# Side-chain changes in a minibinder against 6-carboxy-5,6,7,8-tetrahydropterin synthase

The target, 6-carboxy-5,6,7,8-tetrahydropterin synthase from Alphaproteobacteria: MTRVDTYFARPMEITRAVWFEAAHYLHKCDKGQGYTQLHGHSFKMEVTLRGIPGGTNGWVADLAAIGASLEALRSELDHSCLNEIDGLETPSLERLCAWIAARLAPEFSTLAMVRVLRPSLSEDCLLRL

The starting design, a helical minibinder of 71 residues: GSELLELLAEAKKSKGEGAEVLFKYLAKKAFEKGILSEEEFNFFSSFDLESFRENKEELYREMQRILEAAQ

The target site combines strand residues E21 to A23 and L38 to S42, a loop bearing Y35 and Q37, and another loop running from D78 to C81. Helical residues, among them S75, E76, E84 and S120, complete the surface.

All structures and outcomes here were computed by structure prediction, and none was measured. Each candidate was made from the working design, the best at that point, and compared with it. The first working design was the starting sequence, which the model could not place on the target with confidence.

## Helices 1 and 2 against the target's Y35–G40 stretch

The first candidate carried G18→L, in binder helix 2, and the predicted verdict was a loss. Leucine added a bulky hydrophobic group where there had been no side chain. Neither version had a reliable placement, so no contact explains the result, and G18 stayed.

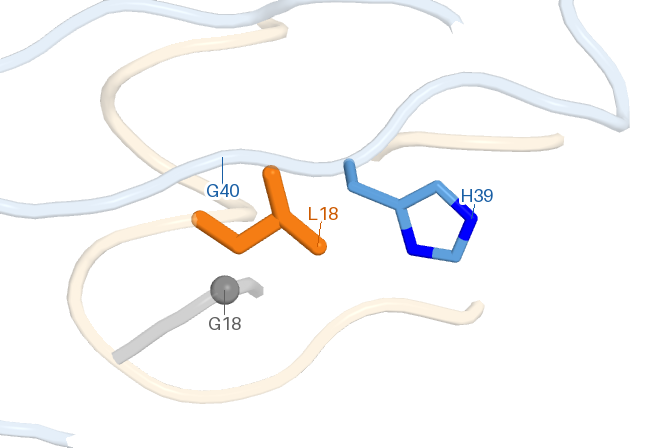
G18→L near target H39 and G40, with the old side chain gray, the new one orange and target residues blue. Each close-up shows one of several predicted models, with close polar atoms joined by dashes; some don't hold up in repeat predictions, and the text doesn't count them.

Carrying L7→I in helix 1, the binder improved in predicted binding. It now had a credible pose, with I7 resting against target Y35 and L38. Isoleucine is as large and greasy as leucine but branches closer to the backbone, a shape that may suit this aromatic and aliphatic patch. This became the working design.

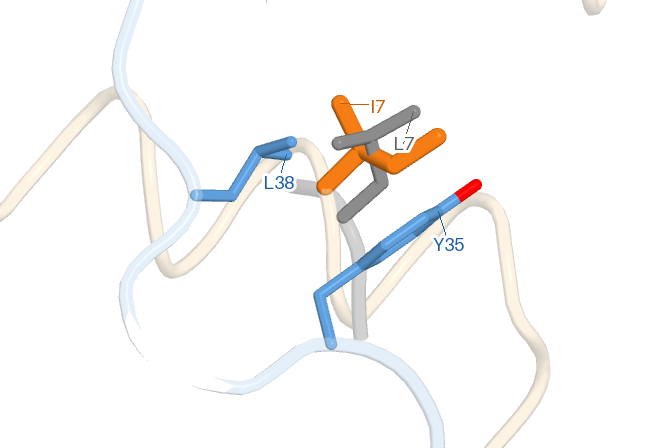
L7→I with target Y35 and L38.

Per the model, binding after E10→F, also in helix 1, moved neither up nor down. The glutamate had lain against target L38, while the ring reached Y35 and Q37 as well, and binder E17 gained a hydrogen bond to target S120. A wider footprint brought no evident advantage, and E10 was retained.

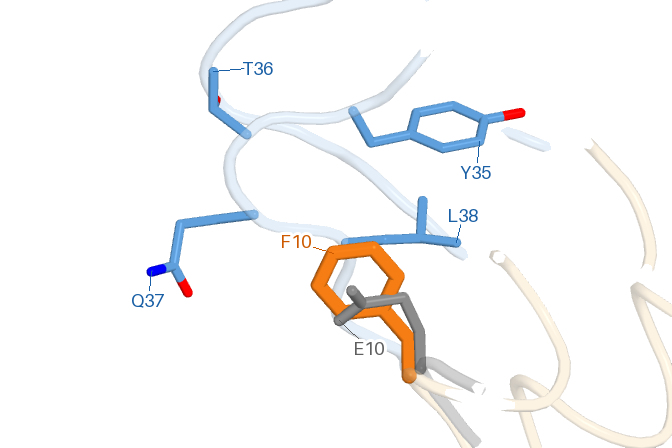
E10→F with target Y35, T36, Q37 and L38.

Our calculations indicated that L22→Y, in helix 2, strongly disfavored complex formation. The leucine had sat on target L38, H39 and G40, and with tyrosine the model could no longer settle on a pose. A long, rigid ring probably did not fit so close to the target strand. The change was dropped.

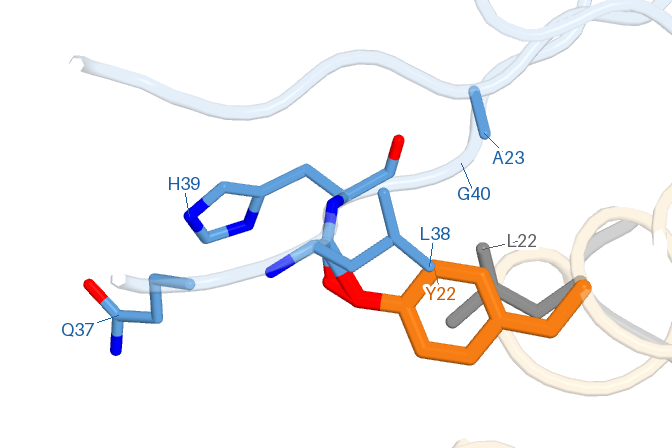
L22→Y with target A23, Q37, L38, H39 and G40.

According to the structural model, I7→A decreased binding. Isoleucine had covered target Y35 and L38, whereas the alanine version could not be placed reliably. A methyl group was presumably too short to reach that patch, so I7 stayed.

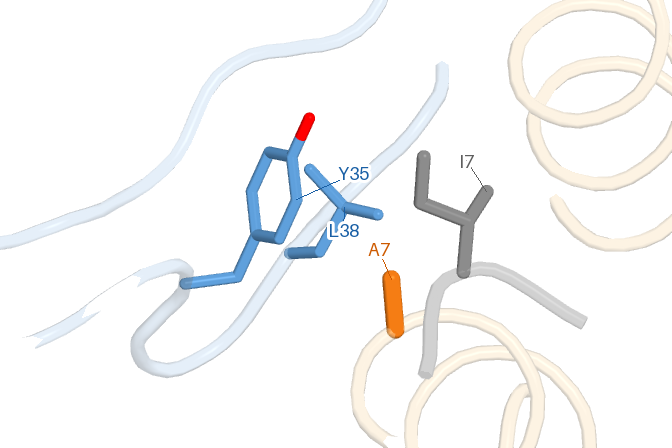
I7→A with target Y35 and L38.

As I read the prediction, L22→I was a gain for binding. Isoleucine kept the contacts with target L38 and H39 but gave up G40. Elsewhere, binder E10 gained a hydrogen bond to the backbone of target L38, and binder Y25 one to target E84. I suspect the more compact side chain let the helices seat better. The working design now carried I7 and I22.

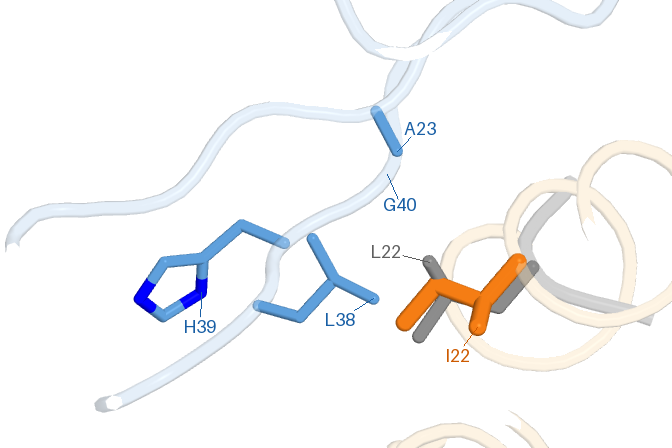
L22→I with target A23, L38, H39 and G40.

## Helix 2 along the target's strands and H79 loop

Next came Y25→E, and the computed verdict was a heavy loss. The tyrosine had laid its ring on target H79, S80 and C81 and hydrogen-bonded to target Y35 and E84. With glutamate, no dependable pose remained. The change removed a broad packing surface and would have brought a negative charge near E84, and either could have mattered. Y25 was kept.

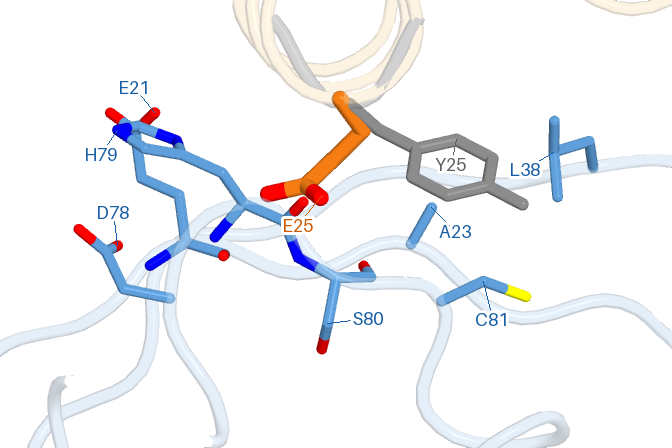
Y25→E laid onto the earlier design's pose, with target E21, A23, L38, D78, H79, S80 and C81.

With E17→N, near the start of helix 2, the binder was essentially unchanged in predicted binding. The glutamate had leaned on target S42, hydrogen-bonding to its side chain and backbone. The shorter asparagine held no lasting contact, and binder V21 lost touch with target H41. Those interactions apparently contributed little, and the change was not adopted.

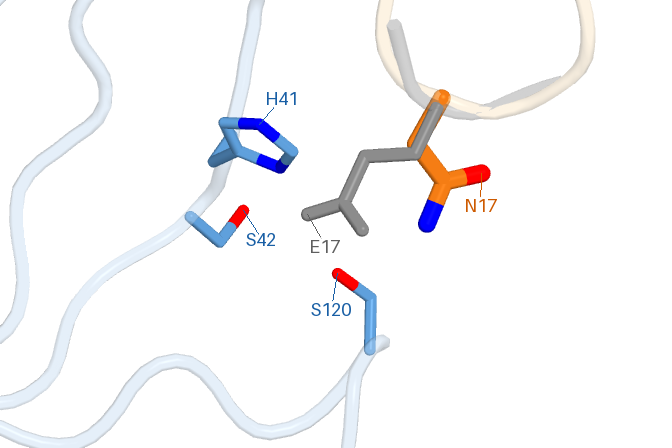
E17→N with target H41, S42 and S120.

Modelled binding after E17→K also stayed about level. Lysine left target S42 for target E21, where it packed and formed a salt bridge. Since an acid, an amide and a base all fared alike, I take this to be a tolerant position, perhaps because water competes for its polar contacts. E17 remained.

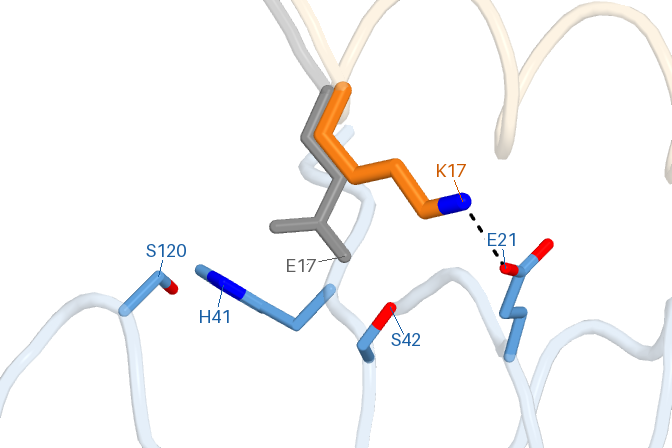
E17→K with target E21, H41, S42 and S120.

The calculations found V21→A, one helical turn along, neutral toward complex formation. Valine had touched target E21, A22, G40 and H41, and alanine reached only G40. Binder K24 gained a salt bridge with target E21, while binder E17 traded its hydrogen bonds with target S42 for one with S120. These shifts may have offset the lost packing. The working design was left as it was.

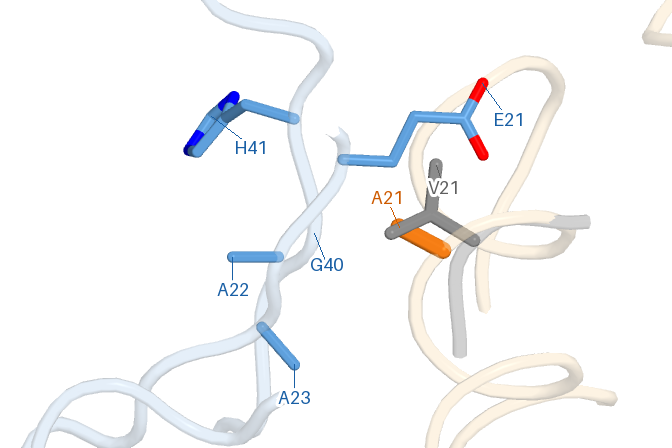
V21→A with target E21, A22, A23, G40 and H41.

## Helices 3 and 4

In the structural model, S45→V in helix 3 increased binding by a wide margin. Serine had made no persistent contact, but valine packed against target H79, offering the histidine ring a small nonpolar surface. Binder K28 also gained a hydrogen bond to the backbone of target S75, although binder E17 lost its bond to the backbone of target S42. Support from another helix plausibly steadied the binder against the H79 loop. V45 joined the working design.

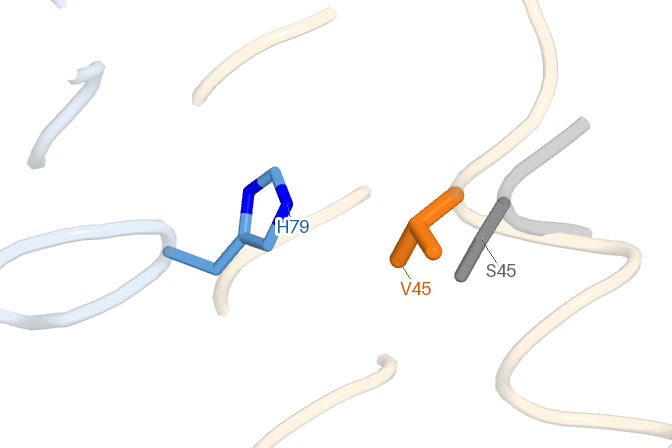
S45→V with target H79.

To my eye, the prediction made R61→A, in helix 4, a non-event for binding. Neither residue engaged the target steadily, which would explain why removing a long, charged side chain mattered so little. R61 stayed.

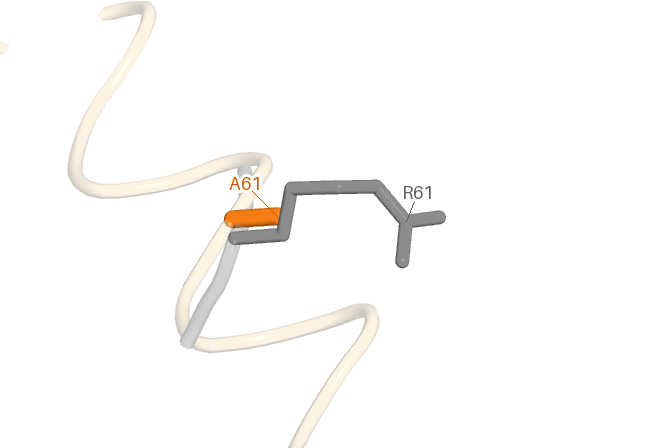
R61→A, with no target residue close enough to be drawn.

## Across the binding face

One candidate combined S14→N, E20→A, V21→A and K28→R, and the predicted verdict was a gain. In the binder loop between helices 1 and 2, S14 had only grazed target L38, whereas the longer asparagine hydrogen-bonded to its backbone. In helix 2, E20 had sat near the like charge of target E21, and alanine removed that pairing without making a contact itself. Binder A21 again touched only target G40.

Binder K28 had packed on target H79 and hydrogen-bonded to the backbones of S75 and D78. Arginine kept these contacts and added the backbone of target E76, as suits a guanidinium group that can donate to several carbonyls at once. Elsewhere, binder E17 came to rest on target H41 and binder K24 on target E21, and binder E3 no longer lay close to the like-charged target E84. No single change can take the credit, though V21→A alone had been neutral in an earlier background. All four were carried forward.

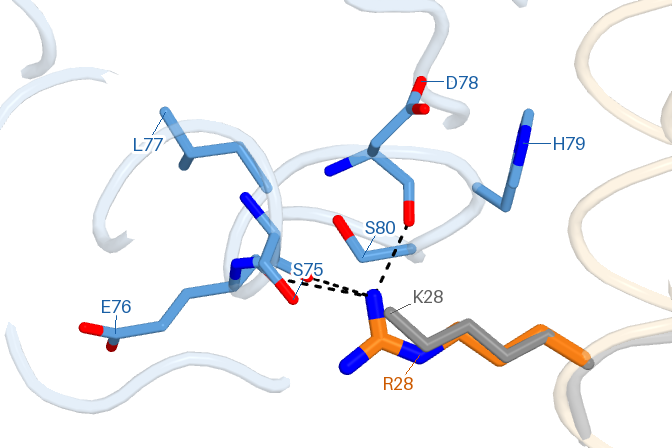
K28→R with target S75, E76, L77, D78, H79 and S80.

Carrying I7→W, E17→N, I22→F and Y25→T together, the binder was severely impaired in predicted binding. The model lost the pose in which I7 had met target Y35, E17 had met H41 and S120, and I22 had met L38 and H39. Binder Y25 had spanned target A23, Y35, S80, C81 and E84, a reach that threonine lacks. The earlier single changes make positions 22 and 25 reasonable suspects, and tryptophan may have crowded position 7, but the effects cannot be separated. None was kept.

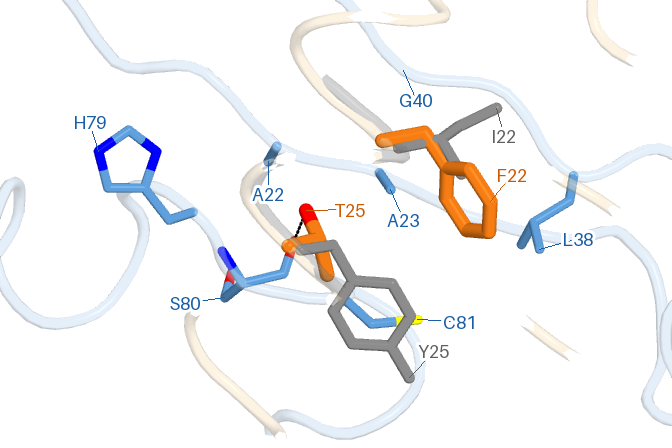
Y25→T and I22→F with target A22, A23, L38, G40, H79, S80 and C81.

Per the model, binding moved downward after I7→L, which restored the original residue. Leucine still lay against target Y35, as isoleucine had. However, binder E10 lost its hydrogen bond to the backbone of target L38, binder Y25 its packing on target A23, and binder R28 its bond to the backbone of target S75. The branching at position 7 therefore seemed to influence how the whole binder sat, and I7 was retained.

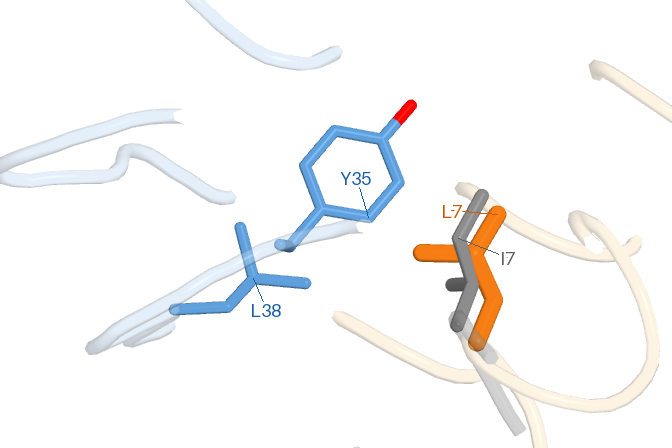
I7→L with target Y35 and L38.

Our calculations indicated that R61→A, tried in this newer background, was neutral toward complex formation. Position 61 again had no sustained contact with the target as either residue, and the arginine stayed.

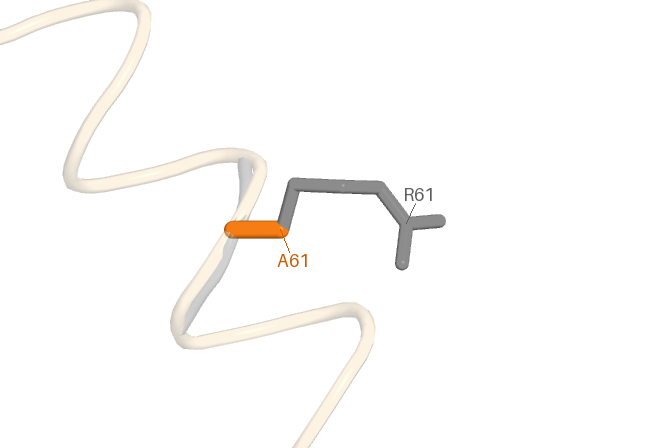
R61→A in helix 4, with no target residue near enough to show.

## What the target wants

The best design overall carried L7→I, S14→N, E20→A, V21→A, L22→I, K28→R and S45→V. It had a confidently modelled interface and was predicted to bind far better than the start.

Its sequence: GSELLEILAEAKKNKGEGAAAIFKYLARKAFEKGILSEEEFNFFVSFDLESFRENKEELYREMQRILEAAQ

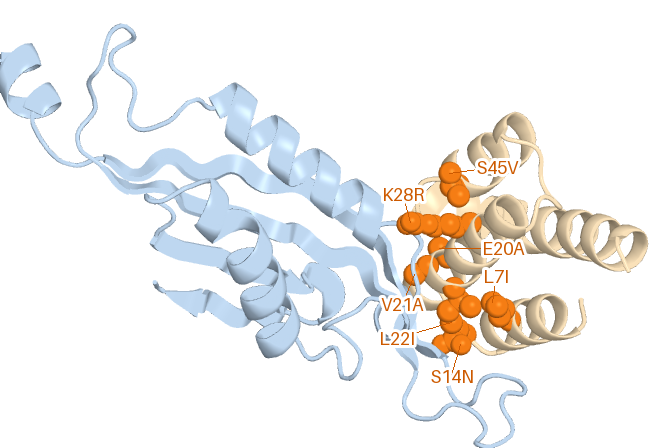
The whole final complex, with the target pale blue, the binder pale orange and side chains that differ from the start as orange spheres.

The predictions favor compact, beta-branched hydrophobic residues at three binder positions: isoleucine at 7 against target Y35, isoleucine at 22 against target L38 and H39, and valine at 45 against target H79. They also favor keeping tyrosine at binder position 25, where it can both pack on the target's S80–C81 segment and hydrogen-bond to target Y35 and E84.

Around that core, the preferred model placed polar side chains on the target backbone, with binder E10 and N14 at L38 and binder R28 at S75, E76 and D78. Binder E3 bonded to target Y35, and binder K24 and K29 paired with target E21 and E84. This suggests offering positive or neutral residues to those two acids, though these contacts were mostly not tested individually. Binder positions 10, 17, 21 and 61 tolerated the single changes tried.

The predictions argue against leucine or alanine at binder position 7, leucine at 18, tyrosine and possibly other large rings at 22, and giving up the tyrosine at 25.